# Reading a minibinder interface, mutation by mutation

The target was a TIGR00725 family protein, possibly a single domain of it. Its binding site combined helices and neighboring loops, with a mix of hydrophobic, polar and charged side chains.

Target sequence: MVTRIGVIGRDGEIPEKIKDICEQIGAEIAKKDCILICGGRTGVMEAACRGAKKAGGVTVGILQSTDKNEANQYVDIPITTGMGKIRNALVVISSDVLIAINGRTGTLSEIAIALNHGKPVVMVNGTSCVGEPLKDPNLFFADAKDAVGVALDLVK

Starting minibinder, 87 residues: MEEKIKEIVEKLFELFIEVVKNDDLMEMIEFYKKEYEEKGLVKKTLVEIFAFMLIMSSDDEDETEEDFKKIQEIAKLIVELKNLINQ

Computed backbone of the complex, before any changes:
Amino acid sequence: MVTRIGVIGRDGEIPEKIKDICEQIGAEIAKKDCILICGGRTGVMEAACRGAKKAGGVTVGILQSTDKNEANQYVDIPITTGMGKIRNALVVISSDVLIAINGRTGTLSEIAIALNHGKPVVMVNGTSCVGEPLKDPNLFFADAKDAVGVALDLVK
Amino acid sequence: MEEKIKEIVEKLFELFIEVVKNDDLMEMIEFYKKEYEEKGLVKKTLVEIFAFMLIMSSDDEDETEEDFKKIQEIAKLIVELKNLINQ
Repeated sequence: MVTRIGVIGRDGEIPEKIKDICEQIGAEIAKKDCILICGGRTGVMEAACRGAKKAGGVTVGILQSTDKNEANQYVDIPITTGMGKIRNALVVISSDVLIAINGRTGTLSEIAIALNHGKPVVMVNGTSCVGEPLKDPNLFFADAKDAVGVALDLVK
Repeated sequence: MEEKIKEIVEKLFELFIEVVKNDDLMEMIEFYKKEYEEKGLVKKTLVEIFAFMLIMSSDDEDETEEDFKKIQEIAKLIVELKNLINQ
């Protein structure tokens, strides 16, 4: 079965440095023949999807709404839920491992849920480490260039 | 062990009451707090309820830095609670 890597992080406007990191990680997910799972919105999600698409990868967006056209333009497979914020749990549970980039409280909720389900989370150094206060053996930290490799080593 | 779980659960309710702005979510928090106080702890159910409350309390556009720090503490306590229950 193909490995599913969840990318979680800030929606909306993000710094150019963070966009570059997201594109790098998305491209690496694609180069490793993994599927990118995300919330299908903007910011971190869109930049990661863009990187994956440039590298020929497959992107899945699990959306809060009932309108598939709300997905960012780089989502191949939009999944509409109509569940609103609760959809965050589906992103986490659908993933084999998660990579967290530049997040605030929404990303933090996804990290906590992942840890509660025994799913590994790789925090990307230098992008805002909201998960640092969390003490869990499934919480890991990596530089952007290593994040996908670390994530794949954690998948069992 | 049971006393530490009780402390964490009580702190979680306190923090959620301080941070939640949605009236329907606040009503749900008060209901479960009352159920917990009157009928005791169903440990795994509480973890799932707190996880739901955390999702619904997150990504608020007018979130203050104080609220952010409270939500961080909530997430930490939920993870800690889950780990204690699984021991």

All structures and binding outcomes here were computed, with no experimental measurements behind them. In each trial, a script mutated the best design so far, called the parent, and only a variant predicted to bind better replaced it. Among the residues named below, those numbered 85 and higher belong to the target, and the rest to the binder.

## Trial 1: E63D+Q72L

Binder loop residue E63 formed a salt bridge with target R104 and a hydrogen bond with T105, while Q72, on helix 4, rested against L108. With E63D+Q72L in place, the binder was predicted to underperform the parent.

L72 gained contact with P133, but D63 kept only T105. The shorter acid probably could not reach R104, although either mutation could have caused the decline.

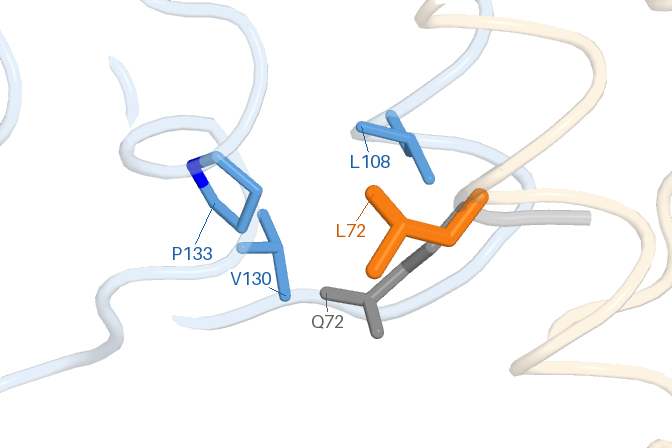
Q72L near target L108, V130 and P133, with the old side chain gray, the new one orange and target residues blue. In every panel, a dashed line is a polar contact in that particular model; the text counts only contacts that most of the models share.

## Trial 2: K43G+Q72L

K43, on helix 3, made no lasting contact with the target, and Q72 touched L108. The computed effect of K43G+Q72L was unfavorable for binding.

L72 again reached P133, so the contacts did not explain the result. Glycine may have loosened the helix, or Q72L, common to both trials, may itself have been costly.

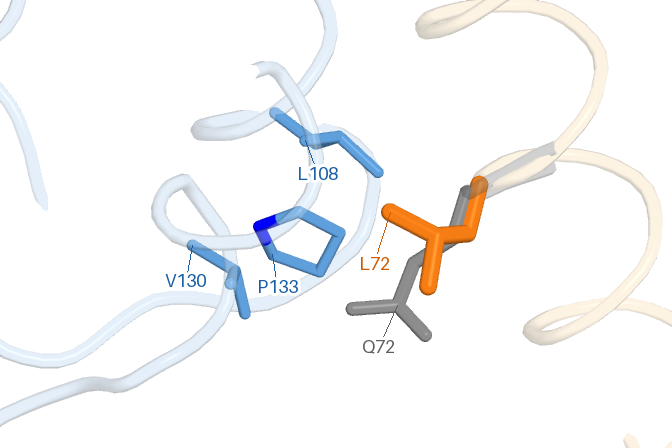
Q72L beside target L108, V130 and P133.

## Trial 3: I71T

I71, on helix 4, leaned against target T105. With I71T, the predicted affinity fell.

Threonine still touched T105, but hydrogen bonds from binder M56 to K85 and D59 to G106 disappeared. Isoleucine's hydrophobic bulk may have helped position the surrounding interface.

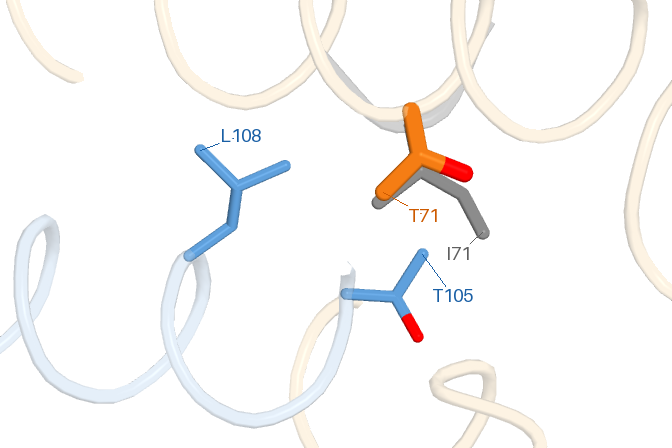
I71T with target T105 and L108.

## Trial 4: D59E+A75E

Loop residue D59 hydrogen-bonded to target T105 and G106, and A75, on helix 4, sat against L108. Computationally, the binder carrying D59E+A75E bound far less favorably than the parent.

No reliable bound arrangement emerged. Glutamate at 75 plausibly pushed bulk and charge against a hydrophobic surface, though lengthening residue 59 could also have disturbed the loop.

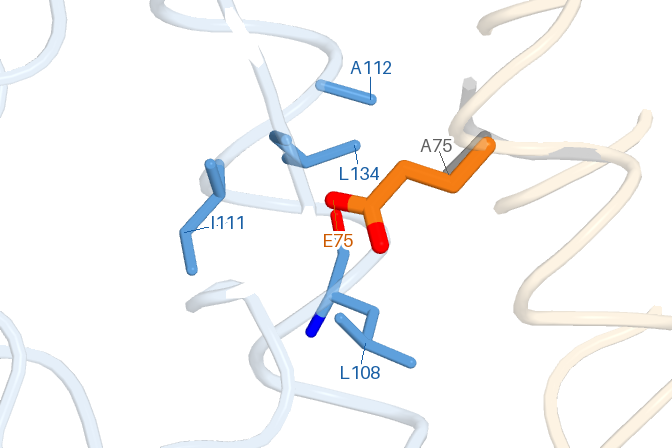
A75E among target L108, I111, A112 and L134.

## Trial 5: F52Y+I55D

On helix 3, F52 contacted target I86, while I55 nestled against K85, I86 and I113. In the modelled complex, the F52Y+I55D variant bound less favorably than the parent.

Y52 shifted to A89 and I113, and D55 hydrogen-bonded to N88 and S109. Those bonds may not have repaid the cost of stripping water from a charged group, but the tyrosine's share could not be separated.

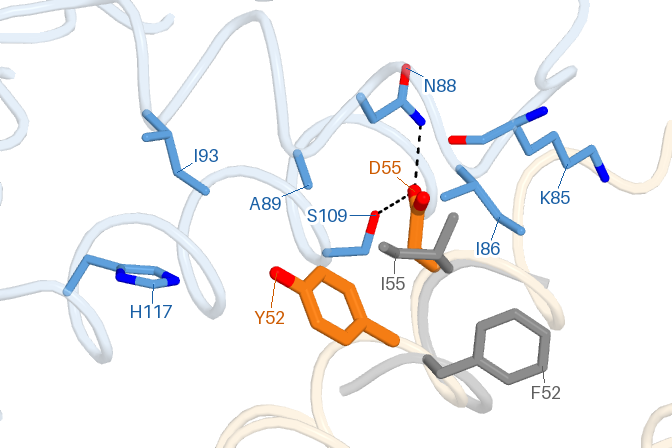
F52Y+I55D near target K85, I86, N88, A89 and S109.

## Trial 6: K82A

K82, near the end of helix 4, lay against target N116. With K82A in place, the binder fell short of the parent in the predictions.

Alanine still touched N116, leaving the cause unclear. Lysine's reach or its attraction to the target's acidic D136 may have mattered.

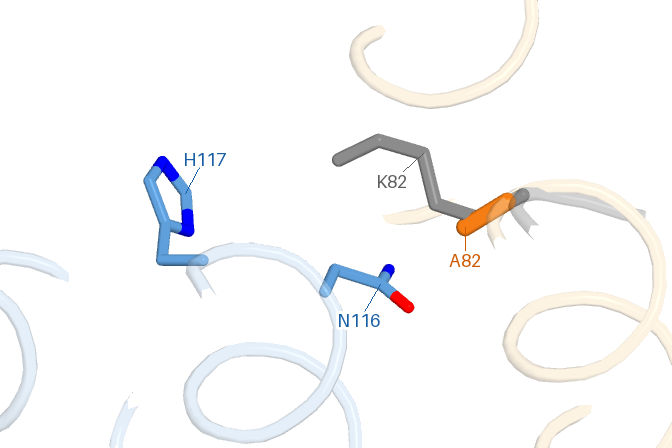
K82A beside target N116 and H117.

## Trial 7: E63L+F68Y

E63 engaged target R104 and T105, and F68, on helix 4, covered both as well as V130. The predicted effect of E63L+F68Y on binding was strongly unfavorable.

The binder could not be placed with confidence. Leucine could not supply the salt bridge, and tyrosine added a hydroxyl that needed room and a partner. Either might have upset this patch.

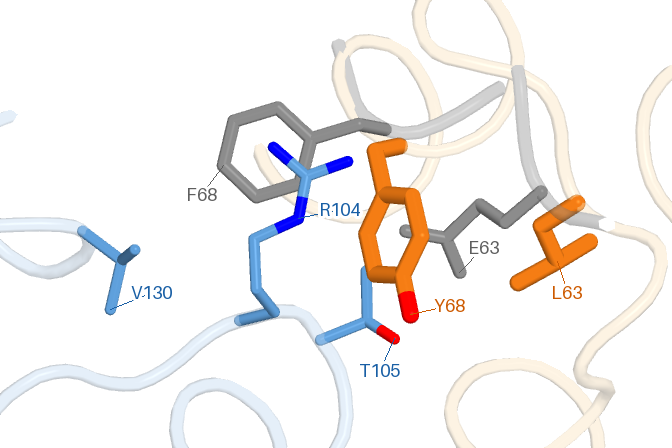
E63L+F68Y overlaid on the parent's pose, with target R104, T105 and V130.

## Trial 8: A51L

A51, on helix 3, only grazed target I113. With A51L, the predicted affinity rose sharply, and this variant became the parent.

Leucine reached A112, I113 and N116. In the binder loop, D60 gained a hydrogen bond to T105 while D59 lost its bond to G106. The larger side chain probably filled space that alanine had left open, burying hydrophobic surface on the target helix.

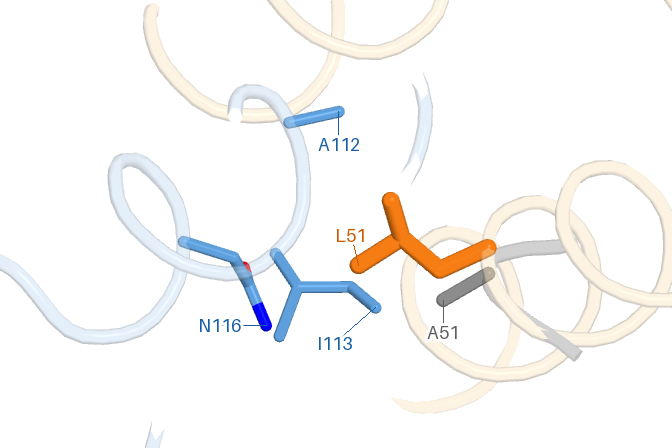
A51L with target A112, I113 and N116.

## Trial 9: L54Y+K82V

L54, on helix 3, touched target S109. In the new parent, K82 contacted N116, hydrogen-bonded to the L115 backbone and formed a salt bridge with D136. Computationally, the binder carrying L54Y+K82V bound much less well than the parent.

Y54 added L108 and a hydrogen bond to the T105 backbone, but V82 retained only N116. Losing lysine's polar interactions probably hurt. Tyrosine may also have displaced neighbors, since binder F68 left V130 and Q72 left L108.

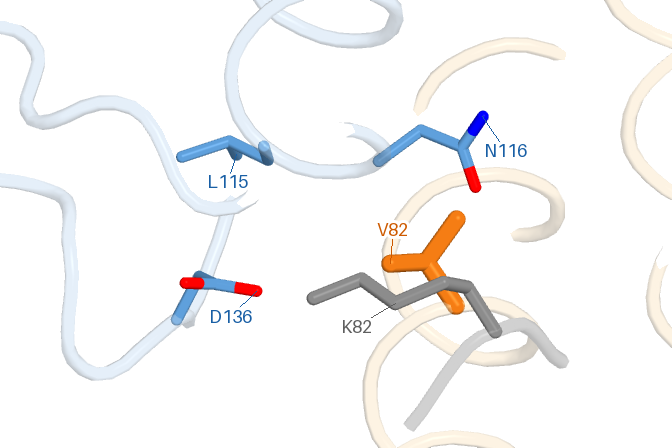
K82V near target L115, N116 and D136.

## Trial 10: S58D+Q72E

Loop residue S58 hydrogen-bonded to target K85 and the T105 backbone, while Q72 met L108. In the modelled complex, the S58D+Q72E variant bound less favorably than the parent.

E72 kept L108. D58 held K85 through its backbone and touched G106, but lost the bond to T105, as did binder D60. Another negative charge beside D59 and D60 may have strained the loop, though neither mutation was tested alone.

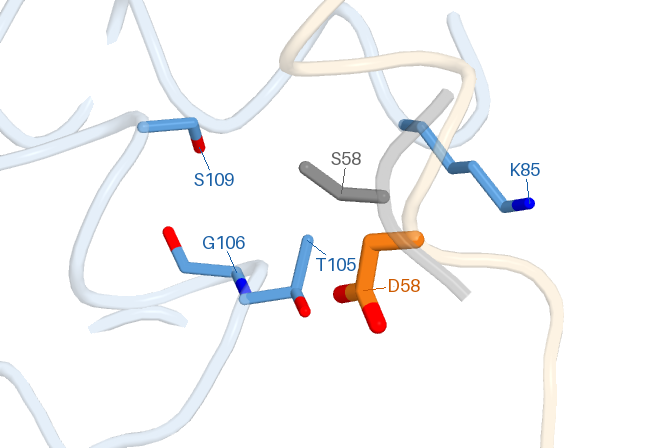
S58D with target K85, T105, G106 and S109.

## Trial 11: F68D

The F68 ring lay across target R104, T105 and V130. With F68D in place, the binder was predicted to underperform the parent.

Aspartate formed a salt bridge with R104 and still touched T105, but gave up V130. The new charge pair was apparently worth less than the ring's broad packing.

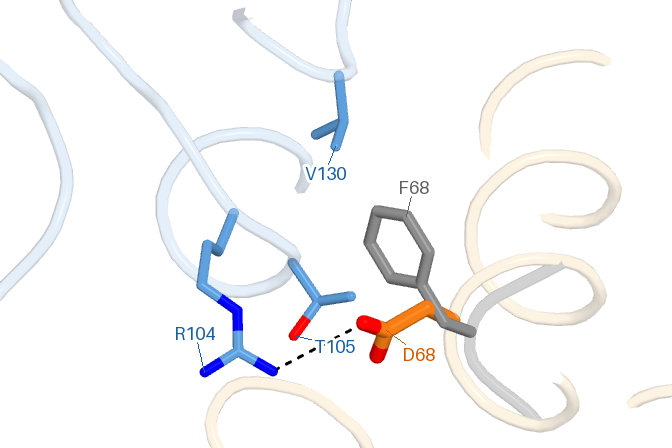
F68D beside target R104, T105 and V130.

## Trial 12: I55N

In this parent, I55 contacted target K85 and I113. The computed effect of I55N was roughly neutral for binding, and the parent was retained.

Asparagine hydrogen-bonded to N88, S109 and the K85 backbone, which seemingly offset the lost packing. Unlike the earlier aspartate, it met these polar groups without bringing a charge.

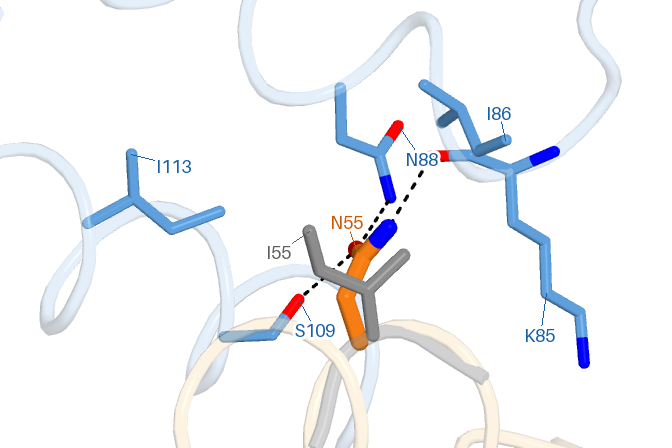
I55N among target K85, I86, N88, S109 and I113.

## Trial 13: A75K

The methyl group of A75 rested on target L108. With A75K, the predicted affinity fell steeply.

As in the trial containing A75E, no dependable complex emerged. Similar results with opposite charges suggested that this spot had little tolerance for a long, charged side chain of either sign.

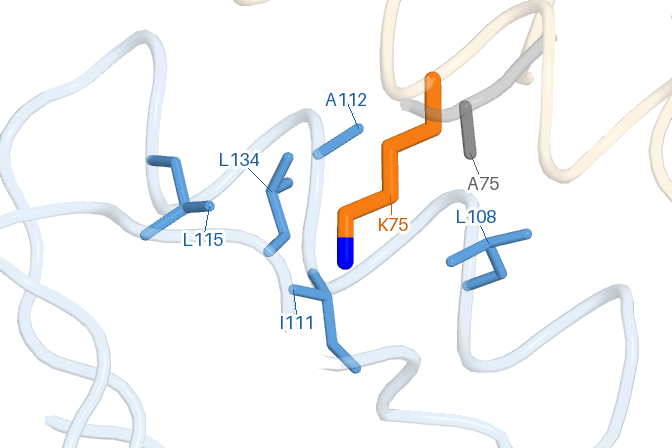
A75K near target L108, I111, A112, L115 and L134.

## Trial 14: M26L+V47L

M26, on helix 2, had no persistent target contact, and V47, on helix 3, just brushed N116. Computationally, the binder carrying M26L+V47L bound more favorably than the parent and replaced it, keeping A51L.

Neither leucine gained contacts. In the loop, however, D59 regained its bond to G106, and D60 traded its T105 bond for a salt bridge with K85. Altered packing within the binder might have been responsible, but the contacts established neither that link nor which mutation mattered.

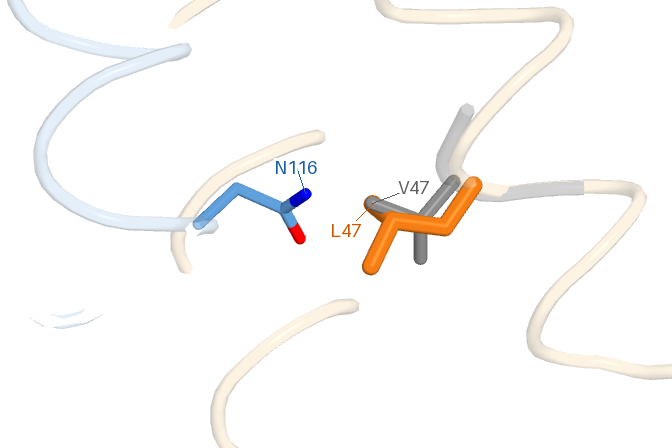
V47L beside target N116.

## Trial 15: L51W+I55H

L51 fitted against target A112, I113 and N116, and I55 against K85, I86 and I113. In the modelled complex, the L51W+I55H variant bound far less favorably than the parent.

Histidine hydrogen-bonded to the K85 and I86 backbones, but tryptophan merely skimmed A112 and N116. Binder F52 lost I86, and the D60 salt bridge broke. The new rings, a helical turn apart, were probably too bulky together.

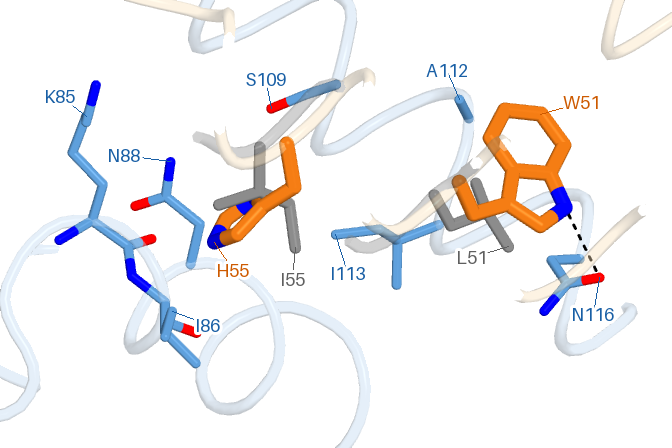
L51W+I55H with target K85, I86, N88, A112, I113 and N116.

## Trial 16: L51Q+F68K

L51 covered target A112, I113 and N116, while F68 covered R104, T105 and V130. With L51Q+F68K in place, the binder trailed far behind the parent in the predictions.

Glutamine hydrogen-bonded to N116 and the A112 backbone. Lysine scarcely reached T105, and binder E65 lost its salt bridge with R104. Removing both hydrophobic side chains likely cost more than the new bonds returned, and K68 may have repelled R104.

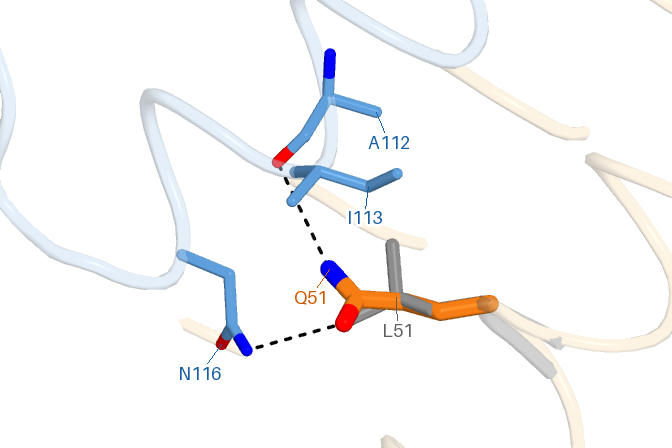
L51Q near target A112, I113 and N116.

## Trial 17: I55W

I55 sat against target K85, I86 and I113. The predicted effect of I55W was strongly unfavorable for binding.

Tryptophan contacted I86, A89 and I113, but binder L51 lost I113 and F52 lost I86. The large ring appeared to make room for itself at its neighbors' expense.

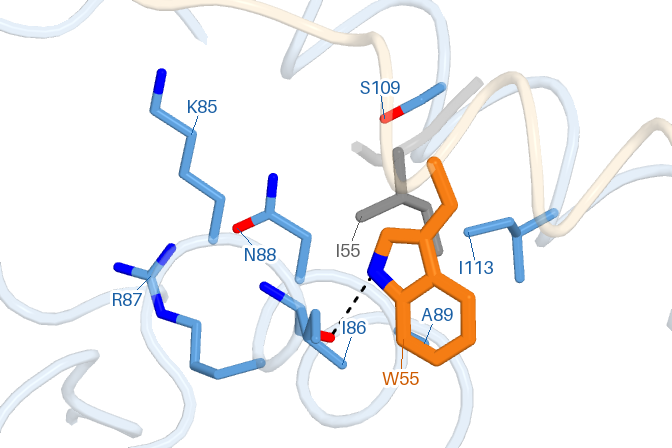
I55W among target K85, I86, A89 and I113.

## The final design

The best design came from trial 14 and carried M26L+V47L+A51L. It was predicted to bind far better than the starting minibinder, with a confidently modelled interface.

Final sequence: MEEKIKEIVEKLFELFIEVVKNDDLLEMIEFYKKEYEEKGLVKKTLLEIFLFMLIMSSDDEDETEEDFKKIQEIAKLIVELKNLINQ

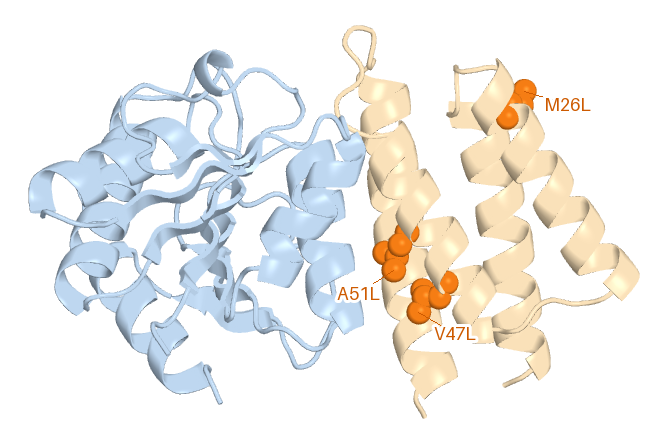
The whole final complex, with the target pale blue, the binder pale orange and side chains that differ from the start as orange spheres.

## What this target wants from a binder

The predictions favored well-fitted hydrophobic side chains on binder helices 3 and 4. The clearest case was leucine at 51, against target A112, I113 and N116. Phenylalanine at 68 and isoleucine at 71 suited the patch around T105, and a small alanine at 75 suited L108. Position 55 accepted isoleucine or a neutral, hydrogen-bonding asparagine. Leucines at 26 and 47 helped as a pair, probably indirectly.

Around that core, the favored design matched charges: binder D60 with target K85, E63 and E65 with R104, and K82 with D136. Its S58 and D59 held the loop against K85, T105 and G106.

The predictions argued against tryptophan at 55, long charged residues at 75, smaller polar replacements at 68 and 71, and trimming the lysine at 82. New hydrogen bonds or salt bridges at mutated positions did not improve predicted binding when they came at the cost of good packing.